# Substitutions in a minibinder against a Leptospira meyeri protein

A phenylalanine sits among aliphatic side chains on a helical surface of the target, ABC-three component system middle component 6 from Leptospira meyeri. A histidine and an aspartate add polar chemistry to the site, which a 75-residue minibinder meets mainly through its second and third helices. All structures and outcomes here are computed, with predicted interface scores standing in for measured affinities.

Target sequence: MIMPSKVIKPKDSLVNIGHSIIQILITESRSIDELLEILQNGSLSIDLEKLYLTLNFLFQIDLIEIEDETQKIILKQPQI

Starting binder: MSEEEEFEKYLLEEAEEILKEAEETENENIYQAGLAFLLLAQMVANGFSLEWVKEIVKRVKKKYEKYKKEEEEKN

Here is the predicted structure of the unmutated complex.
């Protein structure tokens, strides 16, 4: 029997990576290369493709933006 | 139970129902909405402002309702 959830991606991977990105961005804005390096030093198995998918997801729900001058990713309206 | 804990539970329960719907319909847009609710629940648990998270929840709910209507119109 073939599993039906080809459209359903592993929720733990995308959500866990997204939450990790938010935790990194709370302290400082980061370039994409910096995010990848920090995440790979953690326990997550991540490549650039997964990072881009996660960033697009975060952008679509209005949590992040790109700073024009630096091209760094920043967290929109963080609460500390 | 605090207001934050109650809202986190609400978001987790909504996410579970939305993700189940996404699996049944094989709808990637509905799946994305379910994942958004999971992430928002984690943000509440980590002390993000309820006011800010509730604002984002409103936006995600509008998207979800639109995707749900589009899915129903496929019949």
């Amino acid at each position: 029997m073939i599993m039906p959830s080809k459209v359903i991606k592993p929720k733990d991977s995308l959500v866990n990576i997204g939450h990790s990105i938010i935790q990194i961005l709370i302290t400082e804005s980061r370039s994409i290369d910096e995010l990848l390096e920090i995440l790979q030093n953690g326990s997550l198995s991540i490549d650039l493709e997964k990072l881009y998918l996660t960033l697009n997801f975060l952008f679509q729900i209005d949590l992040i933006e790109i700073e024009d001058e630096t091209q760094k990713i920043i967290l929109k309206q963080p609460q500390i | 139970m605090s207001e934050e804990e109650e809202f986190e539970k609400y978001l987790l329960e909504e996410a579970e129902e939305i993700l189940k719907e996404a699996e049944e319909t094989e709808n990637e847009n509905i799946y994305q909405a379910g994942l958004a609710f999971l992430l928002l629940a984690q943000m509440v648990a980590n002390g993000f402002s309820l006011e800010w998270v509730k604002e984002i929840v409103k936006r995600v709910k509008k998207k979800y309702e639109k995707y749900k209507k589009e899915e129903e119109e496929k019949n």

Each trial alters the running best, initially this starting binder. Substituted residues always belong to the binder, and target residues are identified as such.

Trial 1. Glu26→Phe, Leu39→His and Arg59→Lys are tried together. Leu39, in helix 2, rests against target His19, Ile22 and Phe57; Arg59, in helix 3, forms a salt bridge with target Asp62; loop residue Glu26 has no stable contact. The variant is far inferior by the score and cannot be placed reliably on the target. A plausible cause is the polar histidine ring entering a largely hydrophobic patch.

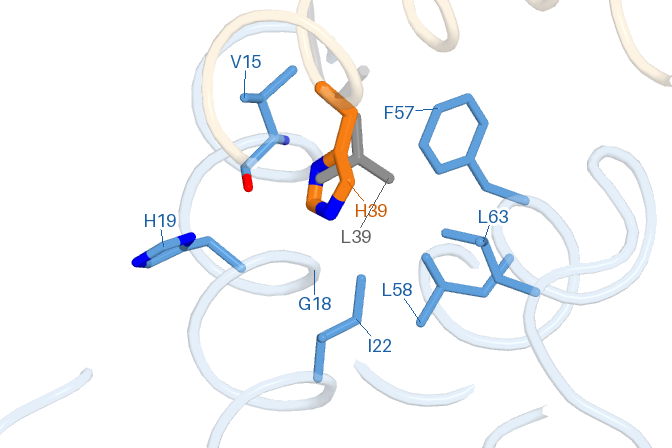
Leu39→His is shown near target His19, Ile22 and Phe57, with the old side chain gray, the new one orange and target residues blue. Each close-up shows one of several predicted models, with close polar atoms joined by dashes; the text follows the consensus of the predictions, so the two can differ.

Trial 2. Glu26→Asn accompanies two helix 2 substitutions, Tyr31→Gln and Met43→Lys. Tyr31 lies against target Lys9, and Met43 against target Ile22 and Leu63. A large predicted loss follows, and the binder's position becomes uncertain. Burying lysine's charge between two aliphatic residues may be the main cost.

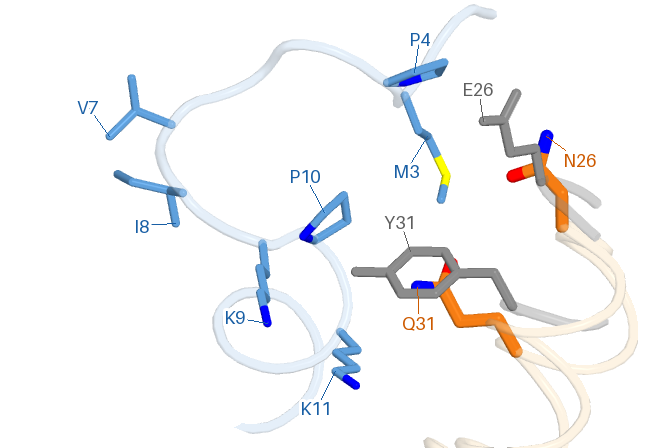
Tyr31→Gln and Glu26→Asn appear with target residues including Met3, Pro4 and Lys9.

Trial 3. Leu39→Val and Gln42→Asn shorten two helix 2 side chains that both touch target His19. By the score, the result is far inferior. Asn42 still meets that histidine, while Val39 touches target Val15 and Phe57 but no longer His19 or Ile22. Valine is hydrophobic too, but probably too short to span the patch.

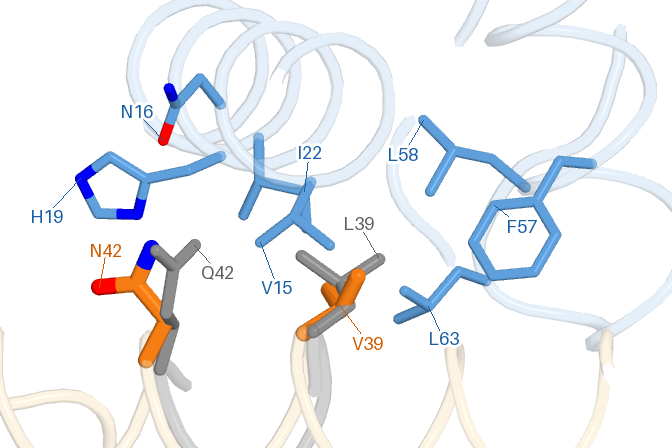
Leu39→Val and Gln42→Asn are drawn with target Val15, His19, Ile22 and Phe57.

Trial 4. Tyr31→Asp, Ala36→Arg and Leu39→Ala all fall in helix 2. Tyr31 touches target Lys9, while Ala36 sits against target Ile61 and shares target Phe57 with Leu39. The predicted loss is large. No dependable complex emerges, but arginine may crowd a small nonpolar space while alanine leaves a gap at position 39.

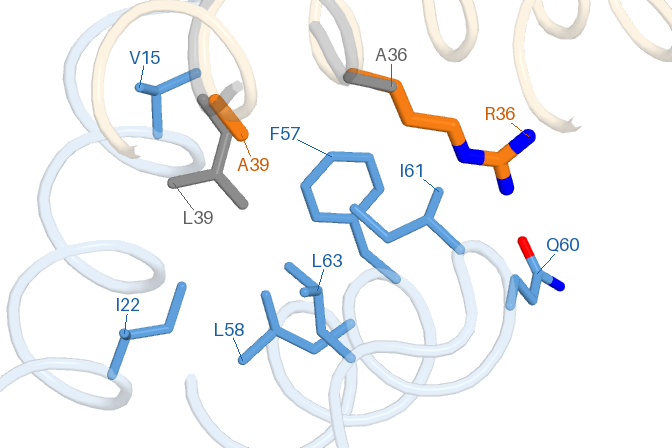
Leu39→Ala and Ala36→Arg, overlaid on the earlier pose, appear with target Ile22, Phe57 and Ile61.

Trial 5. This trial combines Leu35→Asn, Gln42→Glu and Ser49→Tyr. Leu35, in helix 2, contacts target Lys11, Leu14, Val15 and Phe57; Gln42 meets target His19; loop residue Ser49 touches target Gln79. The combination is inferior by the score. Glu42 gains a hydrogen bond to target His19, but Asn35 retains only target Phe57, and Tyr49 finds no lasting partner. The lost packing probably outweighs the new bond.

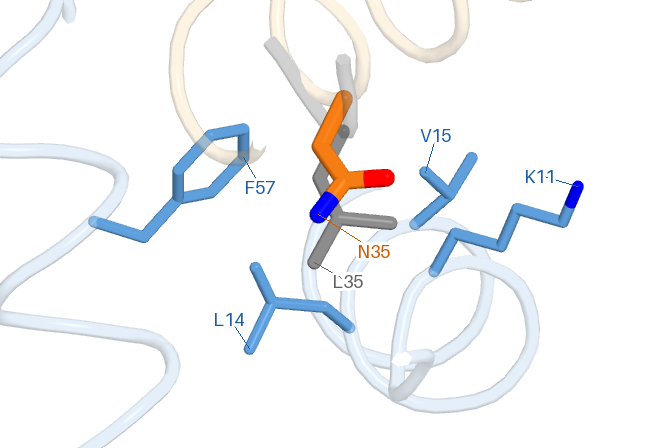
Leu35→Asn is shown with target Lys11, Leu14, Val15 and Phe57.

Trial 6. Glu23→Lys, Leu38→Glu and Gln42→Leu come next. Glu23, in helix 1, has no stable contact, while in helix 2 Leu38 leans on target Val15 and Gln42 on target His19. This variant is superior by the score and becomes the running best. Leu42 lies against the histidine, Glu38 only grazes the valine, and Lys23 stays off the interface. Binder Trp52 also gains a hydrogen bond to the backbone of target Lys76. Leucine may suit the flat face of the histidine ring, though no substitution can be credited alone.

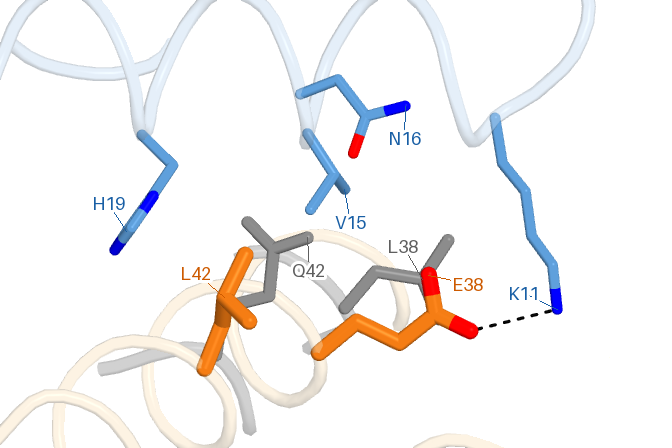
Leu38→Glu and Gln42→Leu appear with target Lys11, Val15, Asn16 and His19.

Trial 7. Arg59→Lys and Val60→Leu alter helix 3, where Arg59 pairs with target Asp62 and Val60 touches target Ile61. The score is essentially unchanged, so the running best stands. Lys59 preserves the salt bridge, and Leu60 only brushes the isoleucine. Either positive side chain seems able to serve the aspartate, which suggests that the loss in trial 1 came from its other substitutions.

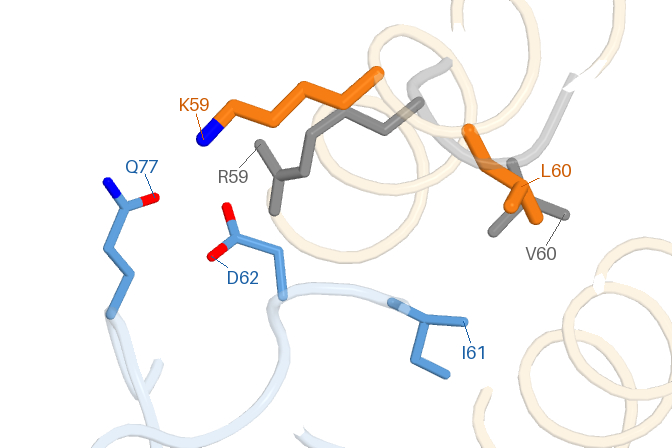
Arg59→Lys and Val60→Leu are drawn with target Ile61, Asp62 and Gln77.

Trial 8. Lys23→Phe and Glu26→Leu join Asn46→Ser. In the running best, Lys23 has no target partner, Glu26 touches target Met1, and Asn46, in helix 2, hydrogen-bonds to target His19. The outcome is a large predicted loss, with no reliable placement of the binder. Serine may be too short to reach the histidine, and two added hydrophobic groups may be poorly accommodated.

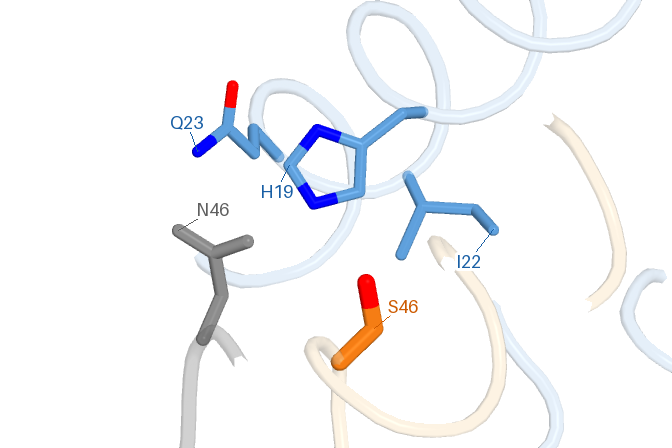
Asn46→Ser, overlaid on the earlier pose, appears with target His19, Ile22 and Gln23.

Trial 9. The substitutions are Glu28→Gln, Leu42→Phe and Trp52→Arg. Glu28, in helix 2, grazes target Ile2, and Leu42 meets target His19. Trp52, in helix 3, spreads across target Leu63, Leu75, Lys76, Gln77 and Pro78. The variant proves far inferior by the score, and its docking is uncertain. A flexible, charged arginine probably cannot replace the broad indole ring, although extra bulk at position 42 could also contribute.

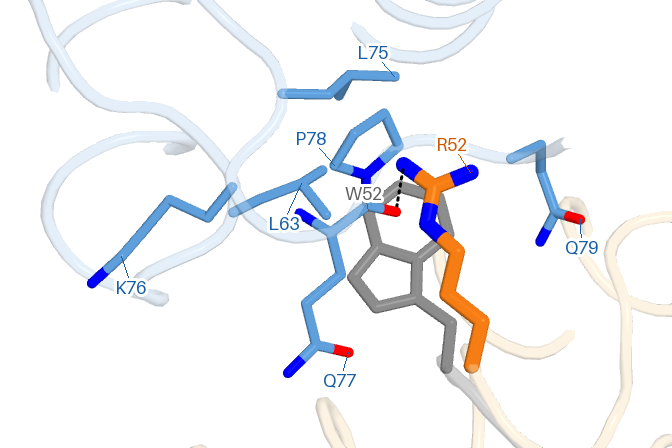
Trp52→Arg is shown with target Leu63 and the stretch from Leu75 to Gln79.

Trial 10. Glu28→Met is paired with Ile56→Val. Glu28 has only its light contact with target Ile2, while Ile56, in helix 3, rests on target Asp62 and Leu63. The score stays about level, and neither substitution is kept. Met28 reaches target Pro4, Val56 retains target Leu63, and binder Arg59 adds a hydrogen bond to the backbone of target Asp62. These small changes may offset one another.

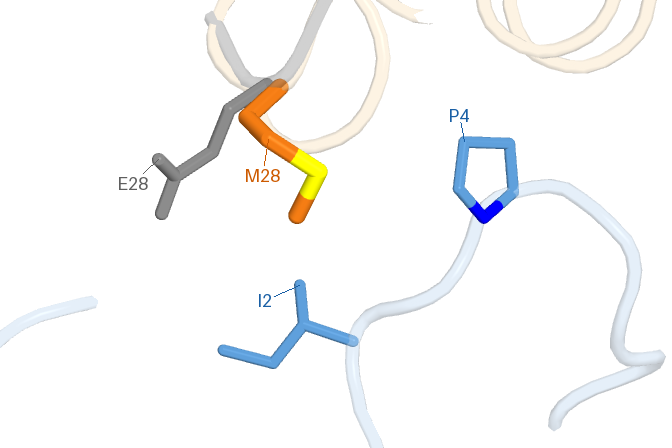
Glu28→Met appears with target Ile2 and Pro4, the old binder overlaid on the new pose.

Trial 11. Leu35→Pro, Met43→Leu and Arg59→Asn change three interface residues. Leu35 contacts target Val15 and Phe57, Met43 contacts target Ile22 and Leu63, and Arg59 pairs with target Asp62. A predicted loss results. Pro35 keeps only the phenylalanine, Leu43 keeps only the isoleucine, and Asn59 scarcely reaches the aspartate, though binder Phe48 picks up target Gln23. Thinner packing, the missing salt bridge and proline's tendency to disturb helices could each be responsible.

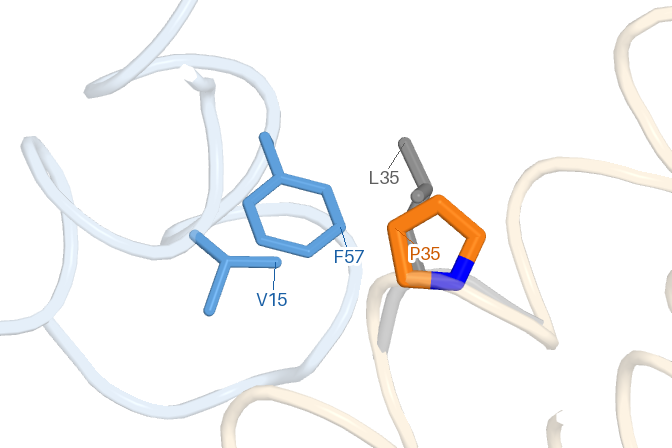
Leu35→Pro is drawn with target Val15 and Phe57, the old binder overlaid on the new pose.

Trial 12. Glu38→Ile, Trp52→Phe and Lys66→Glu are introduced. Glu38 brushes target Val15, Trp52 has its broad footprint and its bond to the backbone of target Lys76, and Lys66, in helix 3, has no stable contact. By the score, this design is far inferior. Ile38 settles against target Val15 and Glu66 stays unengaged, but Phe52 touches only target Pro78. The binder shifts, gaining some contacts but losing others, including the salt bridge to target Asp62. Phenylalanine is smaller than tryptophan and lacks its ring NH, which may explain the loss.

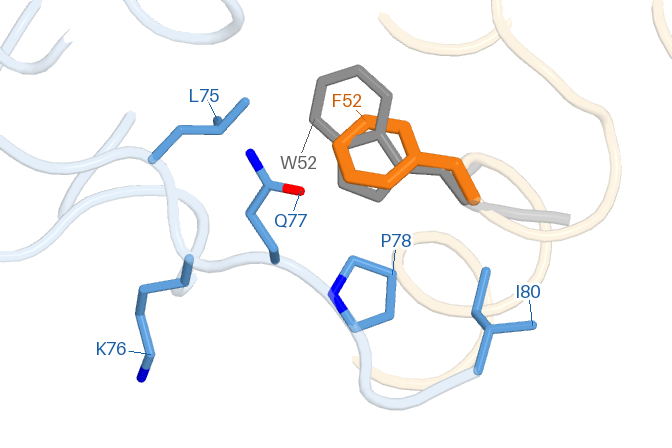
Trp52→Phe appears with target Leu75, Lys76, Gln77 and Pro78, the old binder overlaid on the new pose.

Trial 13. Leu19→Pro, Tyr31→Gln and Phe48→Met are tested together. Leu19, in helix 1, has no target partner, Tyr31 now touches target Ile2, and loop residue Phe48 lies on target Ile22 and Ile26. They bring a large predicted loss. Met48 keeps both isoleucines, neither Pro19 nor Gln31 holds a contact, and binder Gln32 gains one with target Gln60. The contacts hardly explain so large a change; proline may destabilize helix 1.

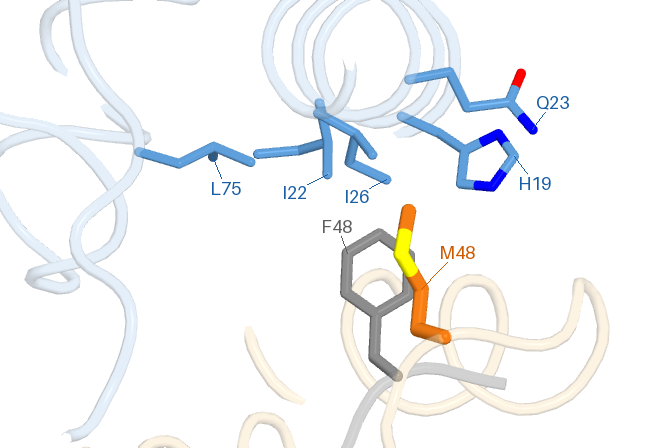
Phe48→Met is shown with target residues including Ile22, Ile26 and Leu75.

Trial 14. Ala22→Trp, Ala36→Trp and Arg59→Tyr add three aromatic side chains. Ala22, in helix 1, is off the interface, Ala36 faces target Phe57 and Ile61, and Arg59 pairs with target Asp62. The variant is far inferior by the score and yields no trustworthy complex. As with arginine in trial 4, position 36 may lack room for a large group, and tyrosine cannot supply the charge at position 59.

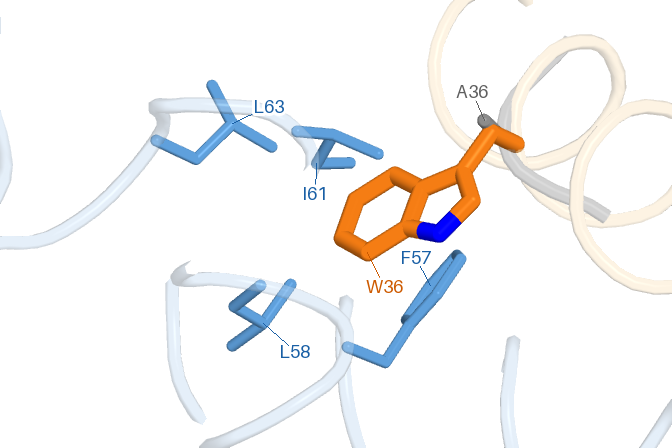
Ala36→Trp, overlaid on the earlier pose, appears with target Phe57, Leu58, Ile61 and Leu63.

Trial 15. Lys9→Glu is combined with Gln32→Ile. The binder's Lys9, in helix 1, has no stable contact, and Gln32, in helix 2, only skims target Phe57 and Gln60. A predicted gain makes this the running best. Ile32 packs against both residues, and Glu9 forms a salt bridge with target Lys6. The binder shifts, bringing its Glu8 and Leu12 to that lysine, while its Ala36 leaves target Phe57 and its Met43 and Trp52 leave target Leu63. Added nonpolar packing and charge pairing may both help.

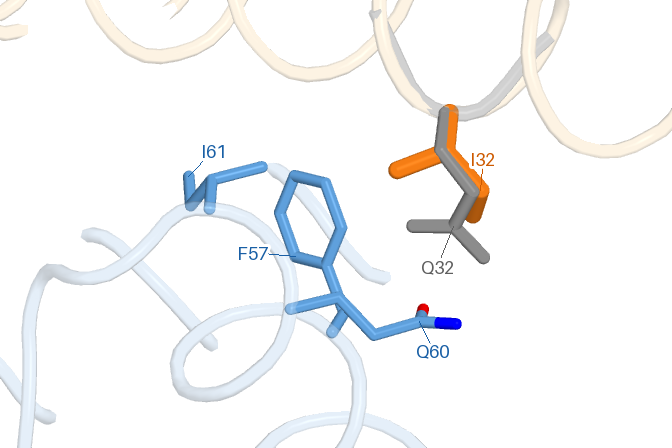
Gln32→Ile is drawn with target Phe57, Gln60 and Ile61, the old binder overlaid on the new pose.

Trial 16. Val53→Ile and Arg59→Lys in helix 3 accompany Asn75→Gln at the C-terminus. Of the old residues, only Arg59 engages the target, at Asp62. The result is superior by the score and is carried forward as the running best. Lys59 keeps the salt bridge, while Ile53 and Gln75 make no lasting contact. Binder Trp52 regains its bond to the backbone of target Lys76, and binder Glu8 and Leu12 release target Lys6. The contacts give no clear explanation; Ile53 might act through packing within the binder.

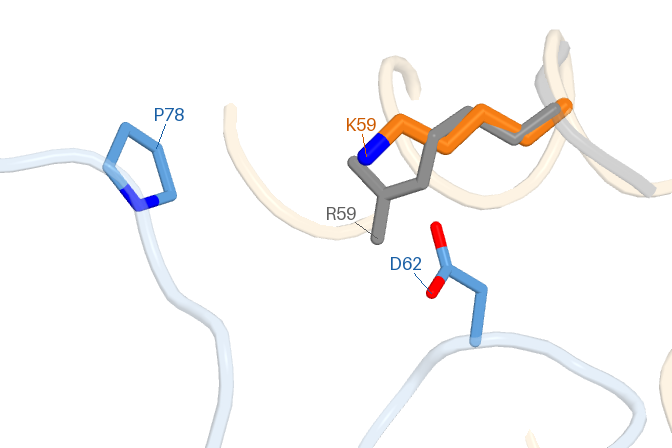
Arg59→Lys appears with target Asp62 and Pro78.

Trial 17. Tyr31→Met, Glu38→Phe and Leu39→Gln alter helix 2. Tyr31 now has no stable contact, Glu38 touches target Val15 and forms a salt bridge with target Lys9, and Leu39 still meets target His19, Ile22 and Phe57. The predicted loss is large. Met31 stays unengaged, and Phe38 keeps the valine but forfeits the salt bridge. Gln39 hydrogen-bonds to the backbone of target Val15 and touches target Val15, Ile22, Phe57 and Ile61. Those contacts probably do not repay the lost charge pair and the burial of a polar amide.

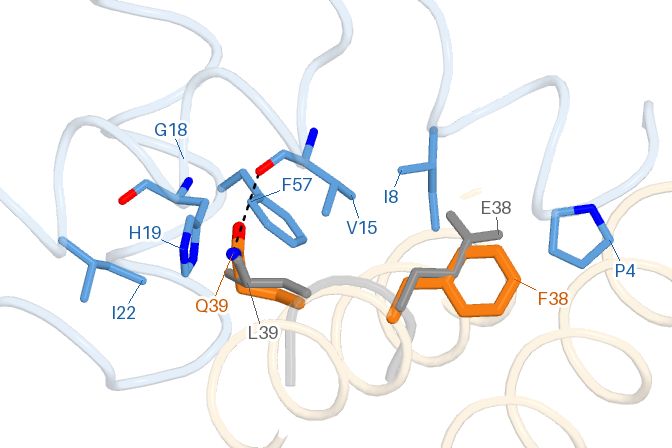
Leu39→Gln and Glu38→Phe are shown with target residues including Val15, His19, Ile22 and Phe57.

The overall best is the design from trial 16, which is far superior to the start by the score and has a confidently predicted interface. It carries Glu23→Lys, Leu38→Glu and Gln42→Leu from trial 6, Lys9→Glu and Gln32→Ile from trial 15, and Val53→Ile, Arg59→Lys and Asn75→Gln from trial 16.

Final binder: MSEEEEFEEYLLEEAEEILKEAKETENENIYIAGLAFELLALMVANGFSLEWIKEIVKKVKKKYEKYKKEEEEKQ

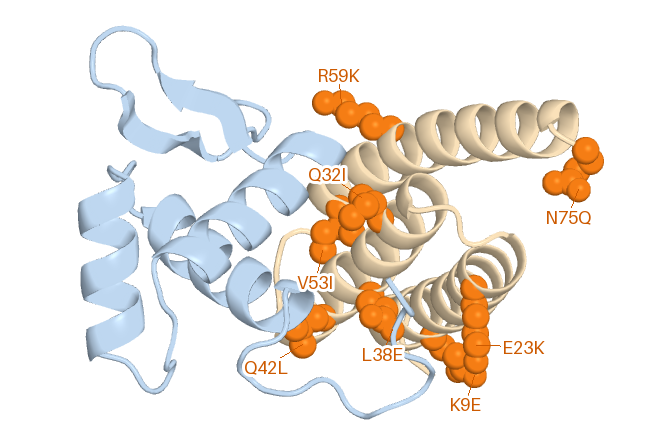
The whole final complex shows the target in pale blue and the binder in pale orange, with side chains that differ from the start as orange spheres.

Because every trial changes several residues, the preferences of this target are inferences. The predictions favor a nonpolar face on binder helix 2, with Ile32, Leu35 and Leu39 around target Phe57, a small Ala36 against target Ile61, and Leu42 beside Asn46 on target His19. Binder Met43 and Phe48 extend that face over target Ile22. On helix 3, they favor tryptophan at position 52, for its broad ring and its bond to the backbone of target Lys76, and an aliphatic residue at 56 against target Leu63. Around this core, the favored design has Glu38 pairing with target Lys9, a positive charge at 59 for target Asp62, and Lys63 bonding to the backbone of target Gln60.

The predictions disfavor designs with shorter or polar side chains at binder positions 35 and 39, bulk at 36, a charge at 43, a replacement for Trp52, a neutral residue at 59, or proline within a helix.